# Changing a minibinder against a Marinilactibacillus DUF3284 protein

The target was a DUF3284 domain-containing protein from Marinilactibacillus.

Target sequence: MKIDKKLKISTDQFYKQLIRSIQNDILTQTGEEVLEHELEGYSYDKNFPNNQIATMTITEIIHNKIYEYKMVTDKNIIVSRYTISSQEKNTCEVEYEEHVEFEGALQSLNDSFMGSVMMYFKKRRFASMLSNVERTVNKNESNE

Starting binder: QIVQNFTPEEIEEIIFFYFGPPGGYLSEQMRPSPEMYNLAVRFLAAKSDEEALEALEELLEVDKEE

In silico complex, binder last:
Amino acid sequence: MKIDKKLKISTDQFYKQLIRSIQNDILTQTGEEVLEHELEGYSYDKNFPNNQIATMTITEIIHNKIYEYKMVTDKNIIVSRYTISSQEKNTCEVEYEEHVEFEGALQSLNDSFMGSVMMYFKKRRFASMLSNVERTVNKNESNE
Amino acid sequence: QIVQNFTPEEIEEIIFFYFGPPGGYLSEQMRPSPEMYNLAVRFLAAKSDEEALEALEELLEVDKEE
Repeated sequence: MKIDKKLKISTDQFYKQLIRSIQNDILTQTGEEVLEHELEGYSYDKNFPNNQIATMTITEIIHNKIYEYKMVTDKNIIVSRYTISSQEKNTCEVEYEEHVEFEGALQSLNDSFMGSVMMYFKKRRFASMLSNVERTVNKNESNE
Repeated sequence: QIVQNFTPEEIEEIIFFYFGPPGGYLSEQMRPSPEMYNLAVRFLAAKSDEEALEALEELLEVDKEE
């Protein structure tokens, strides 16, 4: 899956939201405060509400440019990469790229009409999330 | 043919991947409501193309509201 979206916030504003969010998740899951420069190579277990567990590893961080992580479950390996660039001061282009090693049902689904439907909803929900990040940043920045 | 004959366990795995939070945390909004979850289950578990398309129509309506 690959999604590109232009946001009306700077690269620094978007990147800070990514880093703040992963730091908060690590704190929630482990009780540890992990600083930005300590994030690359950090690994932790993440519990999901449906009793699923994933091992998260932050694989690459380049300040204001790249945030990549790997999520491993018992059946799947997911690598997610954000690439952030800008052509203008108060905008950024966010590229999200996701590579998955599927086993079983997800592989069968990926080749089907049902898989196309599920991917349609996944992409829409992800794009909506990016728009909500933009809105949150603009609200918070106007209050500063 | 739309029908795929997934087990309940396989359906949970599919929903976790497609509707679950992607690796952490921009993603409280990507967590499905109970309604979205139940409709996704109905879609993936459908026994006929008609059942699948009916669930899909309801998914599209709920997605617009959220």

All structures and binding effects here were computed, and confirming them would take experiments.

## The loop after helix 1

Trial 1 changed the binder by P21→S, L26→F and L60→E. The old residues touched the target's F48, M129 and F121, respectively. Carrying these changes, the binder was predicted to attach more firmly, and it became the parent sequence. Binder F26 reached the target's F14, Q17, L18, S21, M129 and V133, while binder Y25 gained hydrogen bonds to target Y44 and Y67. Position 21 lost its contact and position 60 kept its own. The ring probably filled this largely nonpolar patch better than leucine, though no change was tested alone.

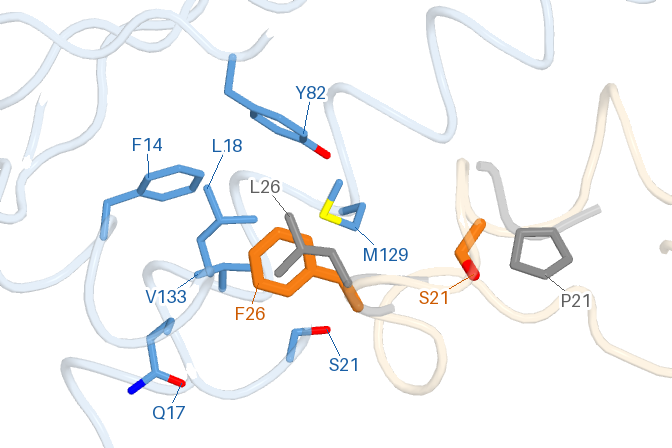
L26→F and P21→S near target L18, S21 and M129, with old side chains gray, new ones orange and target residues blue. Dashes in these pictures mark polar contacts in a single prediction; the text goes by what most predictions agree on, which may be fewer bonds.

Trial 2 made F19→V, P22→F and F43→L. Binder F19 lay against target M118, F121 and R125, P22 met Y96 and F126 and hydrogen-bonded to Y69 through its backbone, and F43 covered M114, V117 and M118. With these changes, the modelled complex was far less stable, so the parent sequence stayed. Valine only grazed M118, the new phenylalanine moved to K122, and leucine kept just M114. Shrinking both aromatics likely left the target's nonpolar helical face poorly covered.

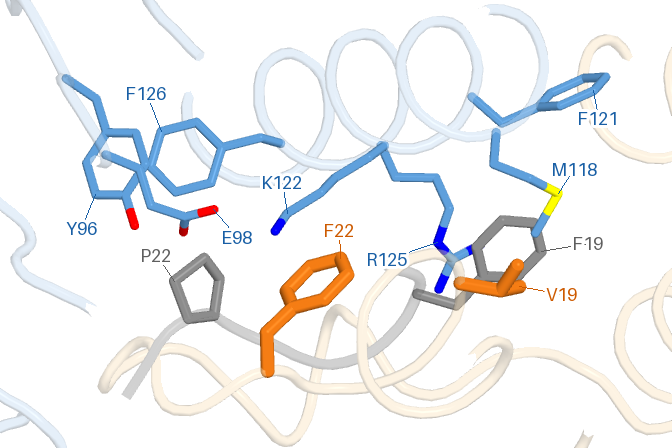
P22→F and F19→V beside target Y96, M118, F121 and R125.

Trial 3 combined I14→M, P22→G and Q29→E. Binder I14 touched target A105, L106 and L109, P22 sat by Y69, Y96 and F126, and Q29 met M129 and N132. When it came to this set, predicted binding got worse, and it was dropped. Methionine kept isoleucine's partners, but glycine made no lasting contact and glutamate lost N132. Replacing rigid proline may also have loosened the loop.

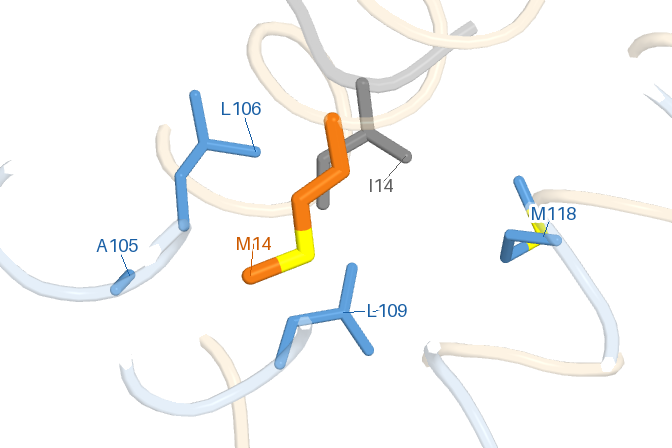
I14→M beside target A105, L106, L109 and M118.

## The N-terminal stretch and helix 1

Trial 4 introduced F6→W, F19→Y and P32→E. Binder F6 rested on target A105 and L109, F19 spanned M118, F121 and R125, and P32 brushed R125. Binding was computed for the combination, which hurt it badly and was discarded. Tryptophan added S108 and glutamate found no stable partner. Tyrosine kept only a faint touch on M118, suggesting that this site had little room for a hydroxyl.

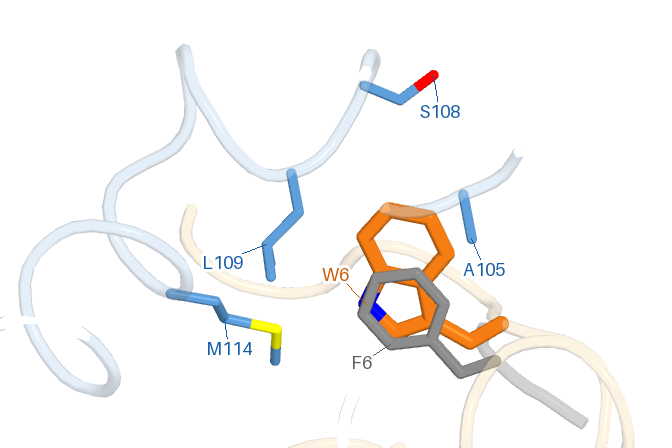
F6→W beside target A105, S108, L109 and M114.

Trial 5 made E13→R, F26→Y and L59→D. Binder E13 formed a salt bridge with target K75 and a hydrogen bond with N76, F26 occupied the L18/M129 patch, and L59 touched F121. What these changes did to predicted binding was weaken it, and the parent sequence stood. The binder shifted on the target. Arginine paired with D74 and aspartate with R124, while tyrosine moved toward I22, M56, Y67 and Y69. The new salt bridges apparently did not make up for the displaced packing.

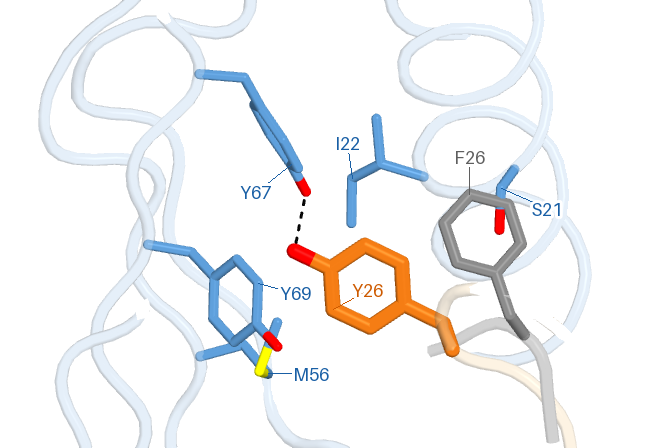
F26→Y near target I22, M56, Y67 and Y69, with the old binder overlaid on the new pose.

Trial 6 tried E9→W, F17→P and F43→L. Binder E9 had no regular partner, F17 nestled among target I78, E98, V100, F102, L106 and K122, and F43 covered M114, V117 and M118. Carrying these, the binder was expected to attach far less firmly, and they were left behind. No reliable bound arrangement emerged, so new contacts could not be read. Proline was a natural suspect, since it both removed a well-surrounded ring and could disrupt helix 1.

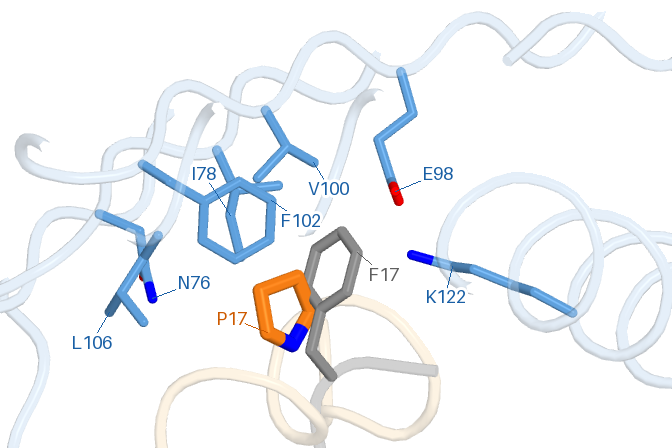
F17→P with target I78, V100, F102 and L106.

## Helix 3 and the aromatic contacts

Trial 7 brought F26→M, L56→P and L59→F. Binder F26 lay in the L18/M129 patch of the target, L56 touched V117 and F121, and L59 touched F121. Once the binder acquired these changes, the predicted complex was much less stable, and the parent sequence was kept. Methionine held only M129 and proline only V117, although phenylalanine added V117. Lost loop packing and a proline inside helix 3 could each have contributed.

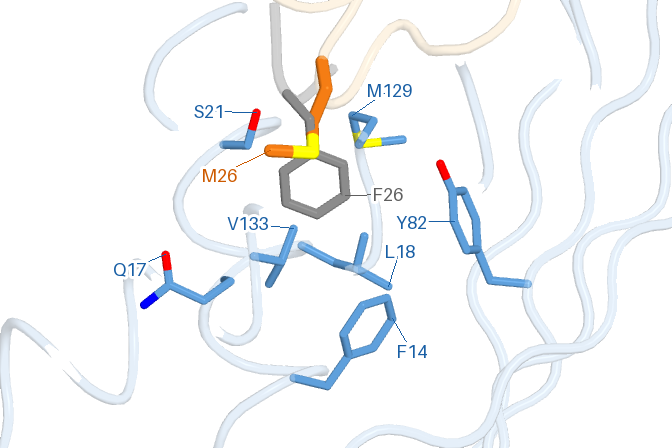
F26→M beside target F14, L18, M129 and V133.

Trial 8 made I2→T, Y18→F and L56→W. Binder I2 touched target F113 and M114, Y18 lay among L106, L109, M118, M119 and K122, and L56 met V117 and F121. As for this group, computed binding got worse, so it went no further. Threonine lost M114, phenylalanine lost L106, and tryptophan gained F113. Binder F17 and F19 also lost aromatic partners, so the changes may have unsettled helix 1.

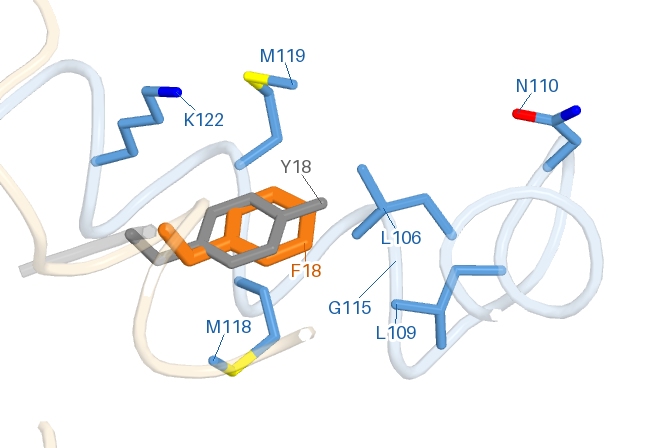
Y18→F among target L106, L109, M118, M119 and K122.

Trial 9 combined F6→S, F17→N and Y25→V. Binder F6 touched target A105 and L109, F17 filled the I78/V100/F102 pocket, and Y25 lay near I22 and D25, hydrogen-bonding to Y44 and Y67. Modelling showed that the combination hurt binding, and it was set aside. Serine lost contact, asparagine traded most of the pocket for a hydrogen bond to N76, and valine kept some packing but neither hydrogen bond. Small polar groups were probably poor substitutes on the nonpolar surfaces.

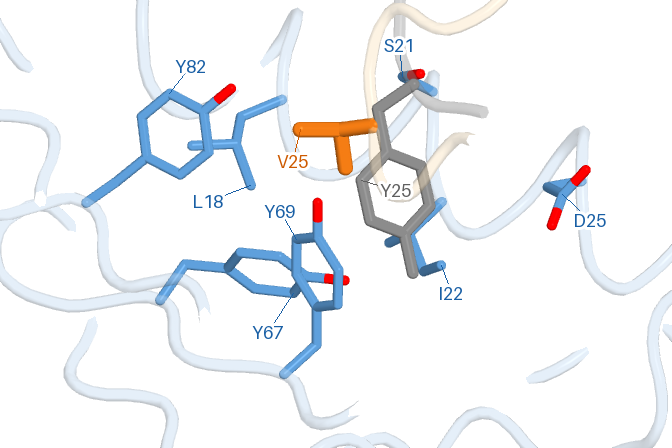
Y25→V beside target L18, S21, I22 and Y67.

Trial 10 made F19→Y, L59→F and D63→T. All three binder residues touched target F121, with F19 also reaching M118 and R125, and D63 forming a salt bridge to R124. Their predicted effect was to weaken binding greatly, leaving the parent sequence in place. Tyrosine kept only R125, phenylalanine stayed on F121, and threonine swapped the salt bridge for a backbone hydrogen bond. As in trial 4, tyrosine at 19 lost F121, again pointing to a poor fit.

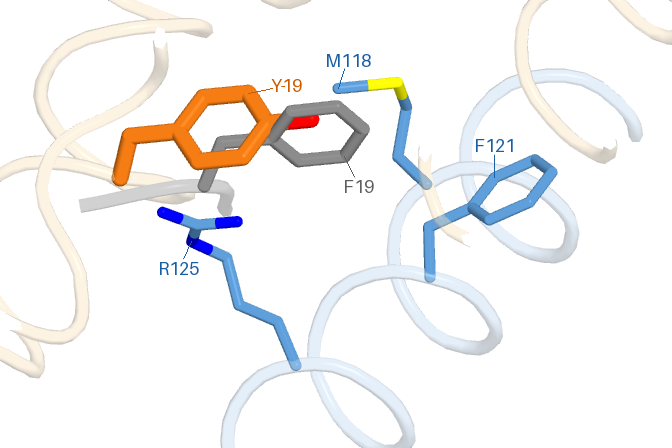
F19→Y beside target M118, F121 and R125.

## Where helix 1 meets the loop

Trial 11 introduced E10→Q, G23→N and L44→M. Binder E10 touched target A105, the G23 backbone hydrogen-bonded to Y69, and L44 touched M118. With these aboard, the binder was predicted to hold less firmly, and they were not retained. Glutamine and methionine kept the old partners. Asparagine merely skimmed Y69, and binder Y25 lost its hydrogen bond to target Y44. The turn may have needed glycine's small size or backbone freedom.

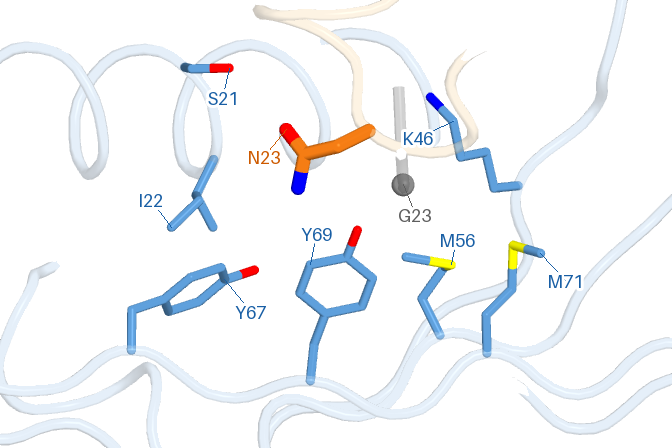
G23→N near target K46, Y67, Y69 and M71.

Trial 12 made F16→T, F19→A and M30→V. Binder F16 touched target F48, F19 spanned M118, F121 and R125, and M30 lay along R125, F126 and M129. Given these changes, the computed complex was far less stable, so the parent sequence remained. Threonine hydrogen-bonded to N50, alanine lost contact, and valine kept M129 and a backbone bond to R125. The shorter side chains likely buried too little surface.

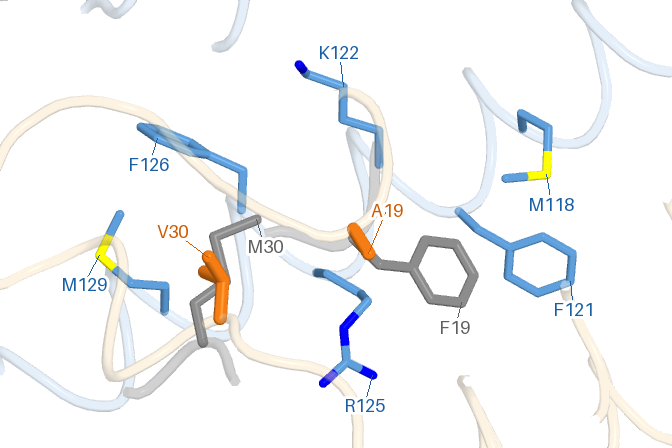
M30→V and F19→A beside target F121, R125, F126 and M129.

Trial 13 combined F16→W, Y25→H and M36→F. Binder F16 touched target F48, Y25 hydrogen-bonded to Y44 and Y67, and M36 just reached R125. When it came to these changes, predicted binding got better, and this became the parent sequence. Tryptophan spread across F48, Q52, M71, T73 and I78, and phenylalanine lay against F121 and R125. Histidine gave up Y44 but kept the Y67 hydrogen bond, and binder S27 gained one to target K46. Broader aromatic coverage plausibly helped, though the credit could not be divided.

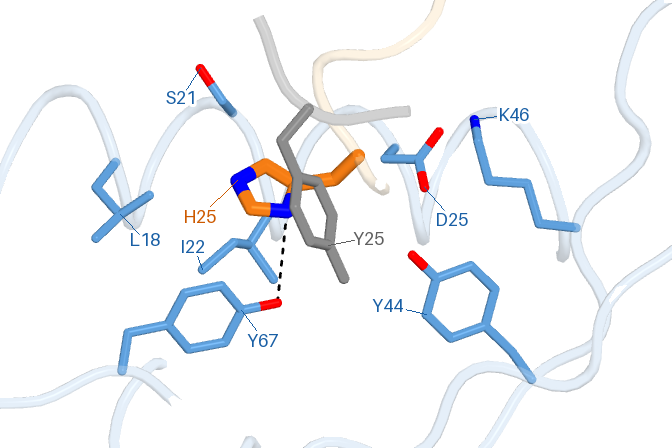
Y25→H among target L18, I22, D25, Y44 and Y67.

## The loop and its flanking helices

Trial 14 made F26→H, E28→V and L56→W. Binder F26 now touched target L18, S21, Y82 and M129, E28 had no consistent partner, and L56 met F113, V117 and F121. Binding was modelled for this set, which hurt it and was not adopted. Histidine kept just L18 and M129, valine found nothing, and tryptophan gained no partners. Binder W16 also slipped off target Q52, T73 and I78. Histidine may have been too small and polar for its patch.

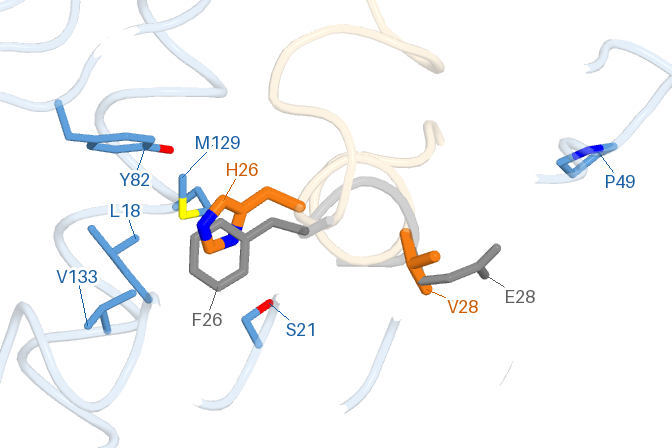
F26→H and E28→V with target L18, P49, Y82 and M129.

Trial 15 tried Y18→W, F19→I and F26→Y. Binder Y18 touched target L109, M118, M119 and K122, F19 met M118, F121 and R125, and F26 sat between L18, S21, Y82 and M129. What the changes did to expected binding was weaken it, and the parent sequence carried on. Tryptophan gained F102 and a hydrogen bond to the M118 backbone but lost K122. Isoleucine lost F121 and tyrosine lost Y82. Every replacement at 19 had given up F121, suggesting that phenylalanine's shape mattered.

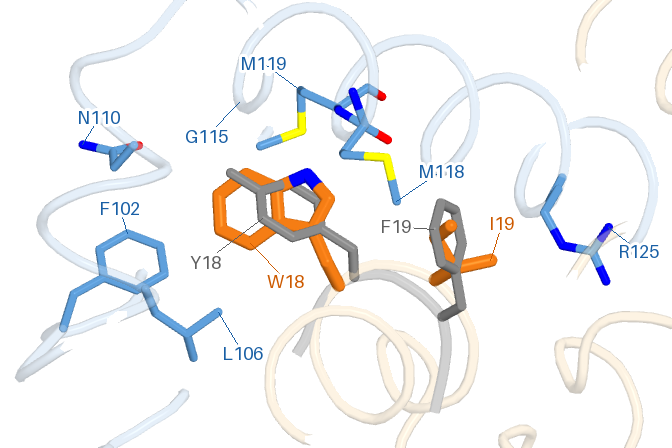
Y18→W and F19→I beside target F102, M118, M119 and R125.

Trial 16 introduced E13→Q, F26→H and F36→W. Binder E13 touched target L106, F26 occupied the L18/M129 patch, and F36 met F121 and R125. Carrying these, the binder was predicted to attach less firmly, and they were dropped. Glutamine moved to K75 and tryptophan lost R125. Histidine hydrogen-bonded to Y82 but left L18 and S21, so a polar contact apparently did not repay the lost packing.

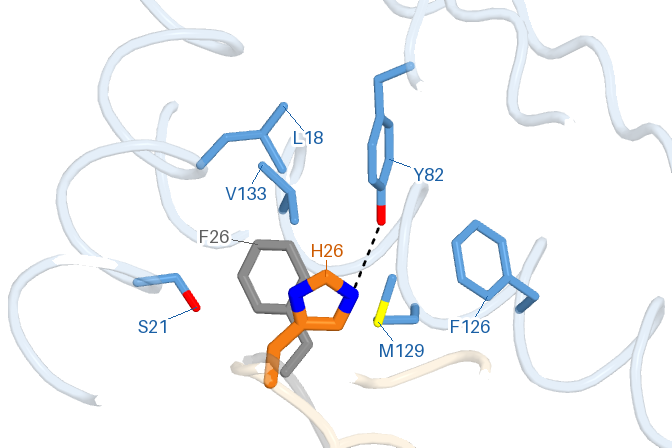
F26→H beside target L18, S21, Y82 and M129.

Trial 17 made F17→V, G23→L and E66→M. Binder F17 touched target I78, V100, F102 and L106, G23 lay loosely near Y69, Y82, Y96 and F126, and E66 formed a salt bridge with R125. With these changes, the modelled complex was less stable, and the parent sequence was retained. Valine lost I78 and L106, leucine settled against Y96 and F126, and methionine only brushed S128. The underfilled pocket and missing charge pair probably outweighed leucine's contacts.

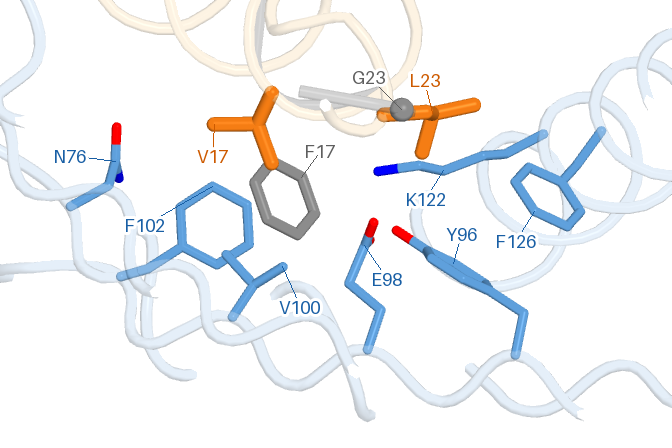
F17→V and G23→L with target Y96, V100, F102 and F126.

## What this target wants from a binder

The best design came from trial 13 and carried F16→W, P21→S, Y25→H, L26→F, M36→F and L60→E. It was predicted to bind better than the start, with a confidently modelled interface.

Final binder: QIVQNFTPEEIEEIIWFYFGSPGGHFSEQMRPSPEFYNLAVRFLAAKSDEEALEALEELEEVDKEE

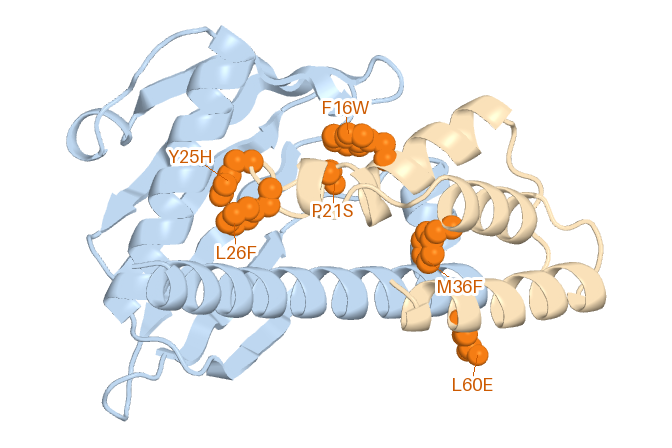
The final complex, with the target pale blue, the binder pale orange and side chains differing from the start as orange spheres.

Because changes came in groups, individual preferences remain inferences. The predictions favored an aromatic run on binder helix 1: W16 over target F48 and M71, F17 in the I78/V100/F102 pocket, Y18 by L109 and M119, and especially F19 against M118, F121 and R125.

In the binder's loop, they favored glycine at 23, a hydrogen-bonding ring at 25 facing target Y67, phenylalanine at 26 between L18 and M129, and methionine at 30. Binder F36, F43, L56 and L59 supplied nonpolar cover for the target's F113 to F121 face, while acidic D63 and E66 complemented its R124 and R125.

The predictions argued against shrinking these nonpolar anchors, putting proline within helices, or trading packing for polar contacts. Even tyrosine at binder positions 19 or 26, and tryptophan at 56, appeared only in designs expected to bind less well.